The target is the Toprim domain of recombination protein RecR from Hydrogenovibrio crunogenus.

Target sequence: DQLCIVETPTDVVAIEQSGIYKGQYFVLMGHLSPIDGIGPDELGLPILRDRLAQGEIQELILATNPTVEGEATAHYIQQMAIEFNISVTRLAQGIP

Starting minibinder: SRRARRLAAAQRIAALLERAQGLLRDGSKPARRLARGVIEEARRAVAEGDLSDHMRRALRVILDQFADHLPRQEQ

Folding the sequences together gives this model.
């Protein structure tokens, strides 16, 4: 199964409207921001970790924005996926 | 066209959910109270909206995820 990580509900609508992606979604509660005091707990990453621990997901698709904050968030999630031997693919960063 | 109407309905619901997302990120007691109301309005809109089955299902998943971020106010 595939799990697509997005930052906003609008991203889900856009991806779903394409008709191509048939997997599941996980919507972050924003992005990591040490200045704003937004850490992994505030984004719901423990819930994501529990989801990955179930063993049903073989691929994460990171559709976060290509900002400094989005890259930091993506990096944290990539490290989490390594713990569970889950493949990671980045989107919205340009061409595949 | 039907595709355009369905997209507009989905985008309207996404906007409600983004408002709820911001309120949940705020996390204060007043913000959580407002988020609950916005989520309930979005849930009604998902159930009643002119949406494809795939879009309705996707939006419902987001609703359920966001509802899980609310603390129980009673019981």
């Amino acid at each position: 199964d595939q799990l697509c990580i997005v930052e906003t509900p609008t991203d889900v609508v856009a991806i779903e409207q394409s008709g191509i992606y048939k997997g599941q979604y996980f919507v972050l509660m924003g992005h990591l921001s040490p200045i704003d005091g937004i850490g992994p707990d505030e984004l719901g990453l423990p819930i994501l970790r529990d989801r990955l621990a179930q063993g049903e997901i073989q691929e994460l698709i990171l559709a976060t924005n290509p900002t400094v904050e989005g890259e930091a968030t993506a990096h944290y999630i990539q490290q989490m996926a390594i713990e569970f031997n889950i493949s990671v693919t980045r989107l919205a960063q340009g061409i595949p | 066209s039907r595709r355009a109407r369905r997209l507009a309905a989905a985008q309207r619901i996404a906007a409600l959910l983004e408002r709820a997302q911001g309120l949940l990120r705020d996390g204060s007691k007043p913000a959580r109270r407002l988020a609950r109301g916005v989520i309930e309005e979005a849930r009604r809109a998902v159930a009643e909206g002119d949406l494809s089955d795939h879009m309705r299902r996707a939006l419902r998943v987001i609703l359920d995820q966001f509802a899980d971020h609310l603390p129980r106010q009673e019981q």

All structures and mutation effects here come from computational prediction, not measurement.

## Variant 1

What does R25Q/M55R do to the starting design?

The variant is predicted to bind worse. On binder helix 1, Q25 trades contact with target I38 for packing and a backbone hydrogen bond at target M29. On helix 3, M55 lies against target V13, E16 and Q17, whereas arginine only hydrogen-bonds to Q17. Lost methionine packing may be the cost, though neither mutation is tested alone.

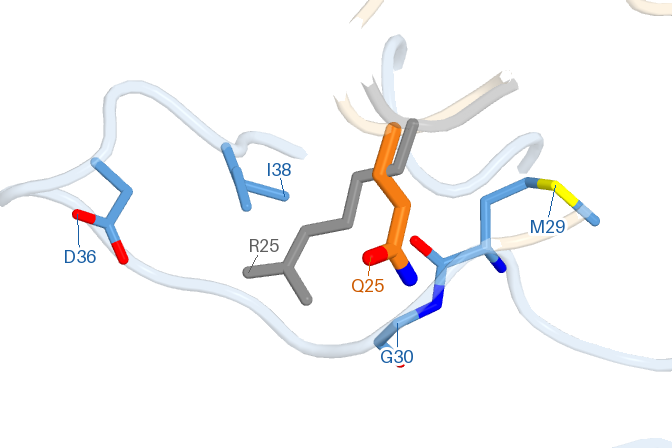
R25Q near target M29 and I38, with the old side chain gray, the new one orange and target residues blue. These views use one predicted model apiece and draw its polar contacts as dashes; the text follows the consensus of the predictions, so the two can differ.

## Variant 2

How does E18D/A47G compare with the start?

It ranks about the same and is not kept. The shorter acid on helix 1 stops touching target T8 but preserves hydrogen bonding to target T10, which may be what matters. Binder position 47, on helix 2, makes no lasting contact either way.

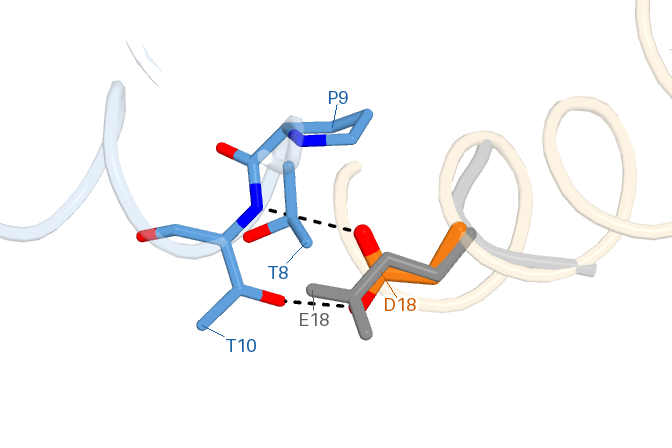
E18D beside target T8, P9 and T10.

## Variant 3

What follows from A10L/E18N/I62M?

This is expected to be a much weaker binder than the start, and it cannot be placed reliably on the target. Originally, binder A10 touches target V13, E18 hydrogen-bonds to target T10, and I62 nestles among target P9, V12 and V27. Added bulk, lost charge or a reshaped hydrophobic contact could each be responsible.

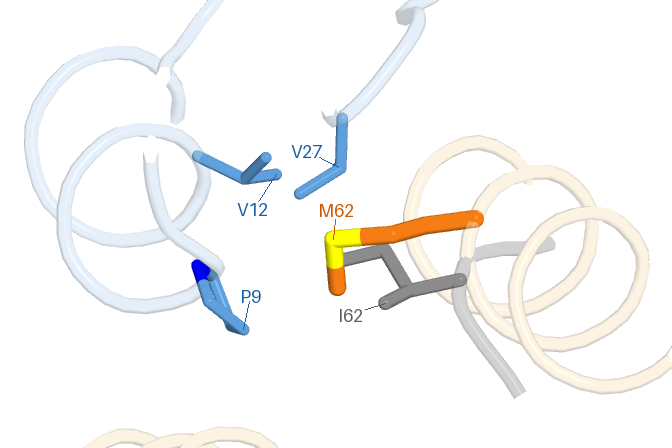
I62M with target P9, V12 and V27.

## Variant 4

Where does L24Y/L59P rank?

Far below the start, with no dependable binding geometry. Binder L24 normally rests against target M29, while L59 only grazes target V13. Proline lacks the backbone NH that a helix needs, so damage to helix 3 is plausible, although the larger tyrosine may also fit poorly.

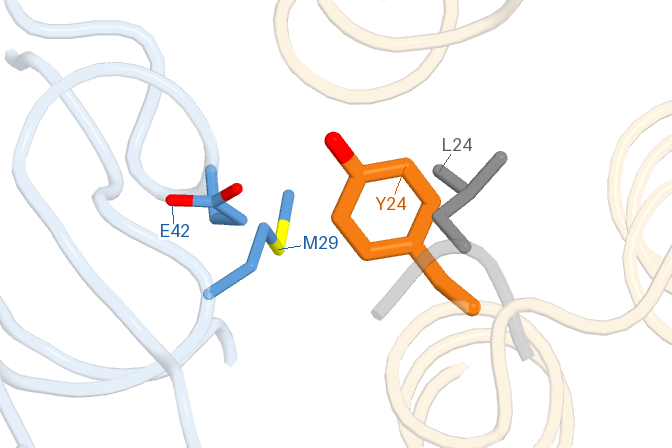
L24Y near target M29 and E42.

## Variant 5

How does the starting design respond to Q11I/Q21M/L59P?

Predicted binding is much worse, and the binder's placement is uncertain. Binder Q11 hardly reaches the target, but Q21 hydrogen-bonds to the backbone of target E7 and L28, a role methionine cannot fill. With proline again in helix 3, the two likely causes cannot be separated.

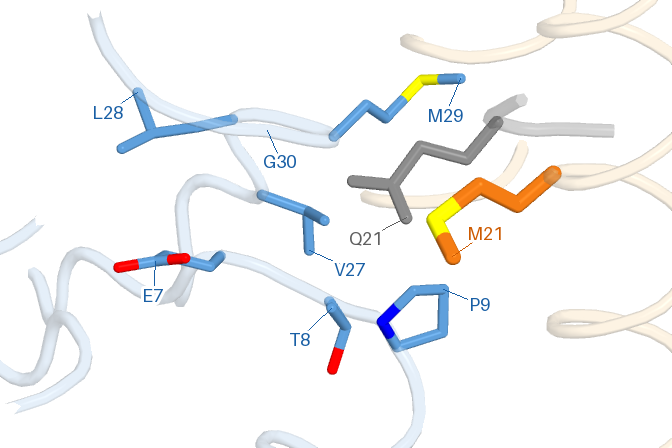
Q21M among target E7, L28 and M29.

## Variant 6

What is the effect of E18K/F66R?

The variant ranks far lower than the start, and no trustworthy complex emerges. Lysine reverses the charge of the binder residue that hydrogen-bonds to target T10. Arginine replaces a helix 3 ring lying on target P9, V27 and M29, a nonpolar patch where burying a charge is probably costly.

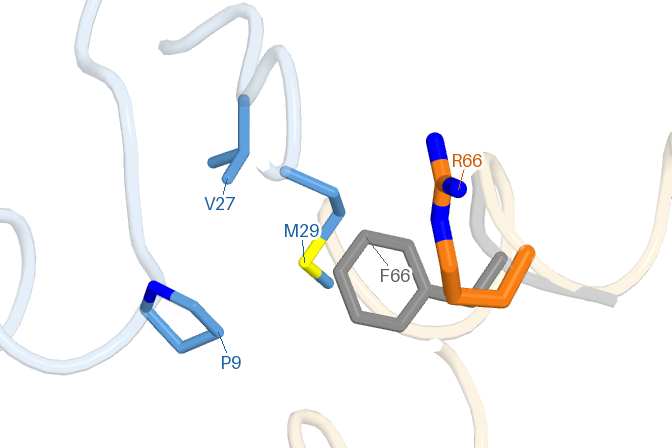
F66R with target P9, V27 and M29.

## Variant 7

How does A10Y/I62F/Q65M fare?

It is predicted to bind far worse than the start, without a well-defined orientation. Aromatic rings may crowd the places where binder A10 meets target V13 and binder I62 meets target P9, V12 and V27. Methionine also removes the amide through which binder Q65 hydrogen-bonds to the backbone of target V27.

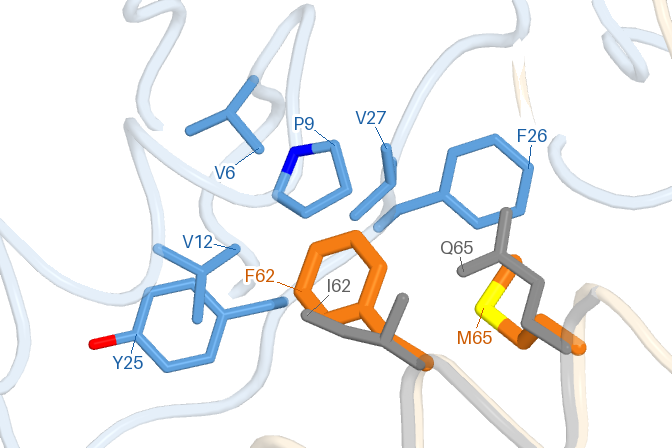
I62F/Q65M laid onto the earlier design's pose, near target P9, V12, F26 and V27.

## Variant 8

What happens with G37S/H69W?

This variant is expected to be a stronger binder and becomes the best design so far. Late in helix 3, H69 touches only target M29, while the broader tryptophan also reaches G44 and I47. Binder R72 gains contact with target I47 too. The wider packing may help, but an indirect effect of S37, away from the interface on helix 2, remains possible.

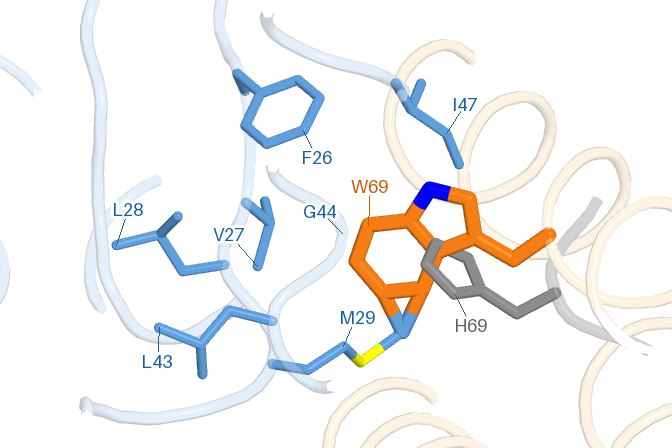
H69W beside target M29, G44 and I47.

## Variant 9

How does Q21Y/R25K/W69R compare with variant 8?

It ranks lower. Binder Y21 still touches target M29 but loses glutamine's hydrogen bonds to the E7 and L28 backbone. Binder R69 exchanges tryptophan's packing for contact with target L28 and hydrogen bonds to the nearby backbone, while position 25 stays marginal. The new polar contacts apparently do not repay the losses.

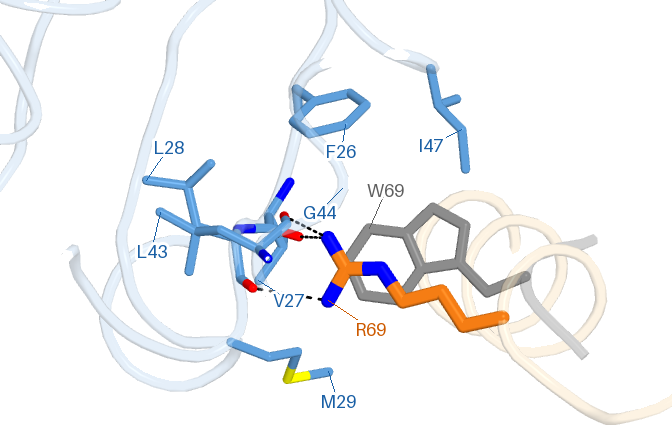
W69R among target V27, L28, M29 and L43.

## Variant 10

What does A14L/I62V/R72E do to variant 8?

Predicted binding falls sharply. On helix 1, L14 reaches beyond target P9 to T10 and V13, yet binder L7 and A10 lose their contacts, suggesting that leucine props the helix away. The smaller V62 no longer reaches target P9, and E72 lets go of target I47. Any of these could contribute.

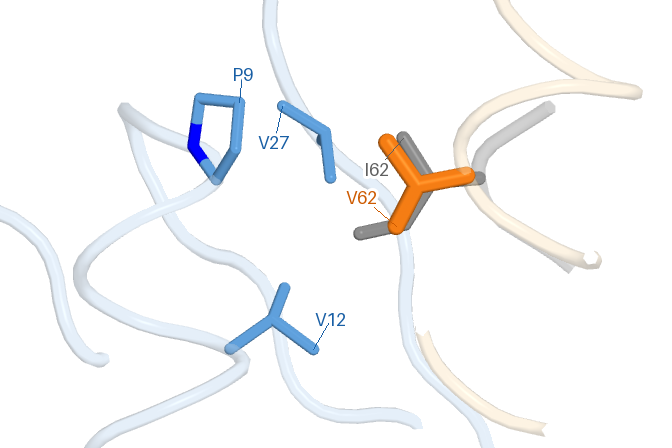
I62V with target P9, V12 and V27.

## Variant 11

Does V61M/W69H change the ranking?

Not appreciably, so variant 8 remains the best design so far. On helix 3, V61 merely brushes target Y25, whereas methionine settles against target Q24. Binder H69 keeps target M29 and I47 but loses G44. Either the effects offset each other or tryptophan's extra bulk matters little.

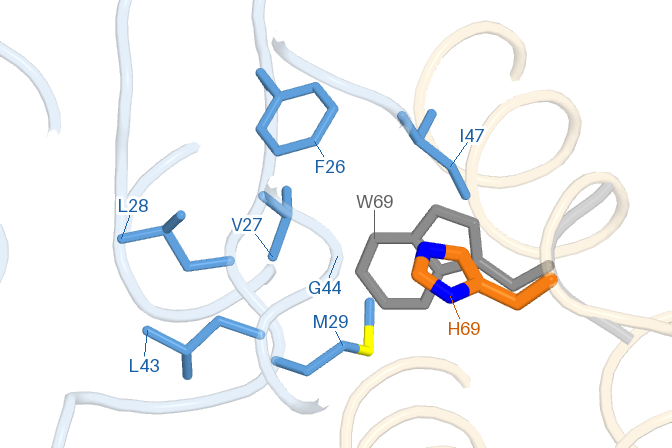
W69H beside target M29, G44 and I47.

## Variant 12

What comes of A14D/Q21N?

It is expected to be a far weaker binder than variant 8, and its position on the target is unresolved. Aspartate puts a charge where binder A14 meets the nonpolar ring of target P9. Asparagine retains the amide of binder Q21 but may be too short to reach the backbone of target E7 and L28.

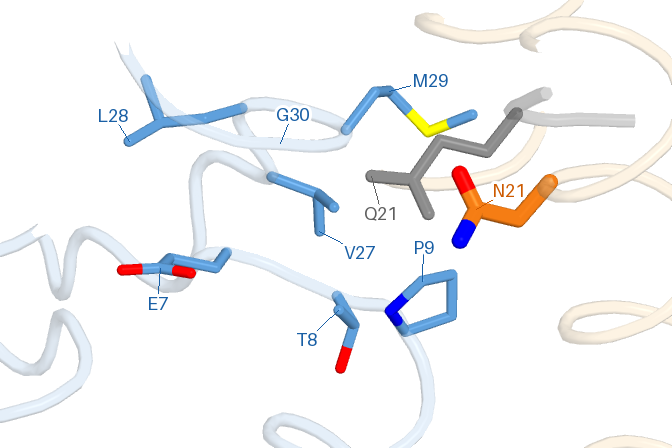
Q21N among target E7, L28 and M29.

## Variant 13

How does variant 8 respond to R25Q/V61M/D68E?

It is predicted to bind better, and all three mutations carry forward. Binder Q25 replaces arginine's glancing contacts with packing and a backbone hydrogen bond at target M29. Binder M61 again meets target Q24, and E68 reaches target I47, which the shorter aspartate does not. No mutation earns sole credit, but R25Q's presence here makes M55R the likelier liability in variant 1.

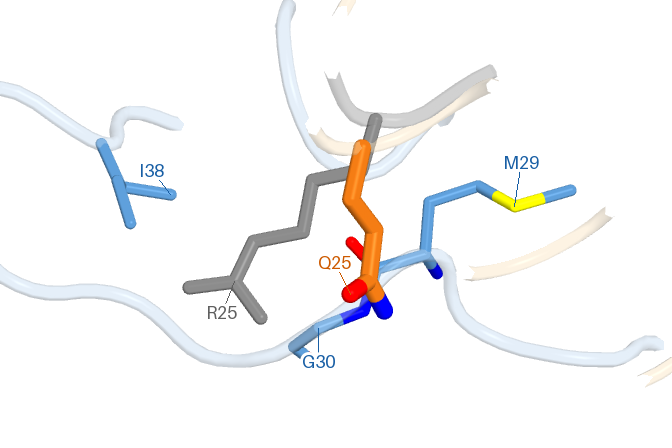
R25Q near target M29, G30 and I38.

## Variant 14

Where does W69H/P71A rank against variant 13?

Far higher, making it the best design so far. Binder H69 retains target M29 and I47 while giving up E42, L43 and G44, and position 71 has no steady contact before or after. Elsewhere, binder Q21 regains target M29 and binder M61 adds target Y25, while Q65 loses some packing.

These contacts do not explain so large a gain. Since W69H brings no net benefit in variant 11, replacing proline may be steadying the end of helix 3, though P71A is never tested alone.

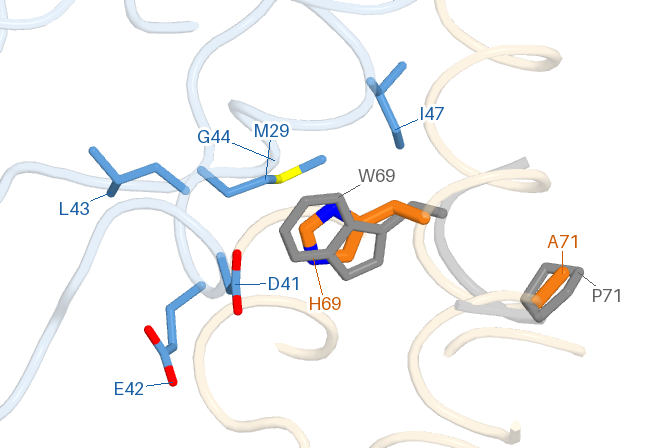
W69H/P71A with target M29, E42, L43, G44 and I47.

## Variant 15

What does E18D/L59F do to variant 14?

Predicted binding is essentially unchanged, and neither mutation is kept. Aspartate again preserves the hydrogen bonds to target T10. Binder F59 rests more fully on target V13 than leucine does, but binder A14, M55 and A58 each lose some packing, perhaps cancelling any gain.

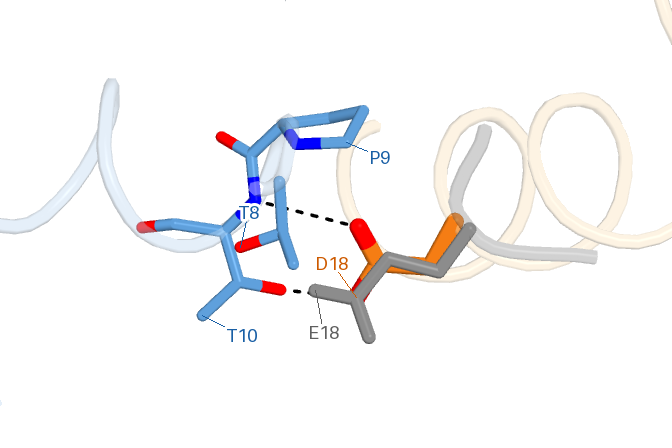
E18D beside target T8, P9 and T10.

## Variant 16

How does L17I/M55S fare?

It ranks level with variant 14, which stays. On binder helix 1, isoleucine covers target P9 as leucine does. Binder S55 gives up methionine's packing but hydrogen-bonds to target E16 through both side chain and backbone, and neighbouring H54 engages target K22. Polar contacts seem an adequate substitute at this edge.

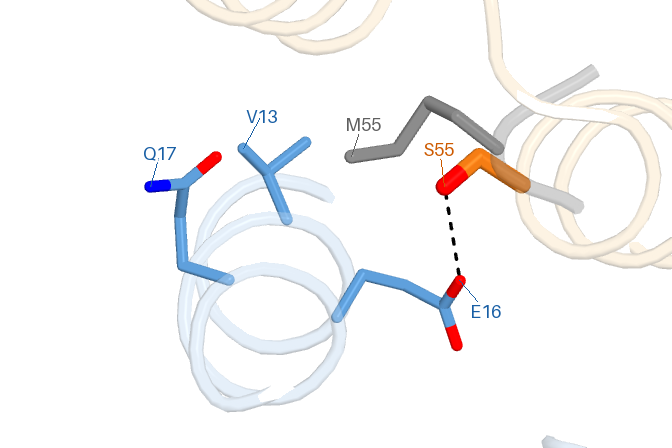
M55S with target V13, E16 and Q17.

## Variant 17

What is the effect of M55L/A58R?

The variant is expected to bind about as well as variant 14 and is set aside. Binder L55 keeps only the contact with target E16. Where binder A58 touches target E16 and Y25, arginine keeps Y25 and hydrogen-bonds to the backbone of target K22 and G23. Those bonds may balance the packing lost here and at binder M61 and F66.

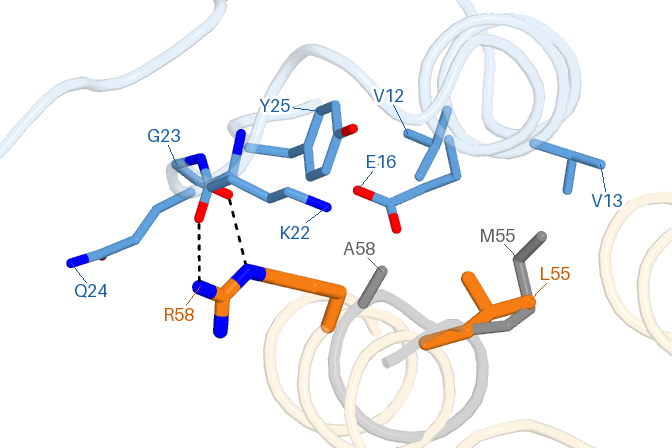
M55L/A58R near target E16, K22, G23 and Y25.

## Variant 18

How does Q25K/M55T/A58S compare with variant 14?

The two rank about equally, so the mutations are not adopted. Binder K25 still lies against target M29, and S58 keeps target Y25 but not E16. Like serine, T55 hydrogen-bonds to target E16, while binder H54 bonds to the backbone of target K22 and G23. Small hydroxyl side chains again appear acceptable here.

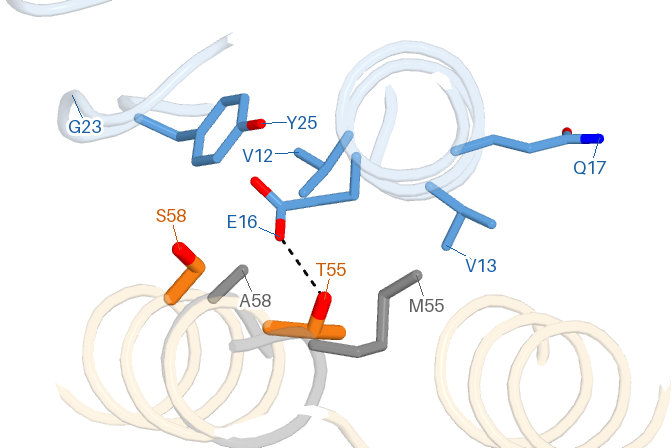
M55T/A58S near target V13, E16, Q17 and Y25.

## What the target wants

The best design overall is variant 14, which carries R25Q/G37S/V61M/D68E/P71A. It ranks far above the start and has a confidently predicted interface.

Final sequence: SRRARRLAAAQRIAALLERAQGLLQDGSKPARRLARSVIEEARRAVAEGDLSDHMRRALRMILDQFAEHLARQEQ

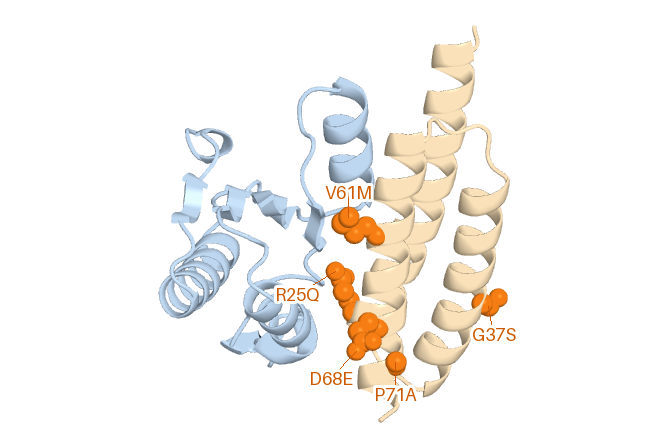
The final complex, with the target pale blue, the binder pale orange and side chains that differ from the start as orange spheres.

The predictions favor a closely fitted hydrophobic centre on binder helices 1 and 3. Small A10 and A14, together with L17, I62 and F66, cover target P9, V12, V13, V27 and M29. Around them sit polar anchors: an acid at binder position 18 for target T10, and glutamines at 21 and 65 for the backbone of target E7, L28 and V27.

At the rim, the favored design has L24 and Q25 against target M29, and M61 against target Q24 and Y25. Binder E68, H69 and R72 gather around target I47, with R72 forming a salt bridge to target D50, and alanine replaces proline at binder position 71. Binder positions 55 and 58 are more permissive: methionine, leucine, serine or threonine serves at 55, and alanine, serine or arginine at 58.

The predictions disfavor variants with proline within helix 3, bulk at binder positions 10 or 14, charge at 14 or 66, lysine at 18, arginine at 55, or replacements for Q21 or I62. Because these mutations all come in combinations, each individual preference remains an inference.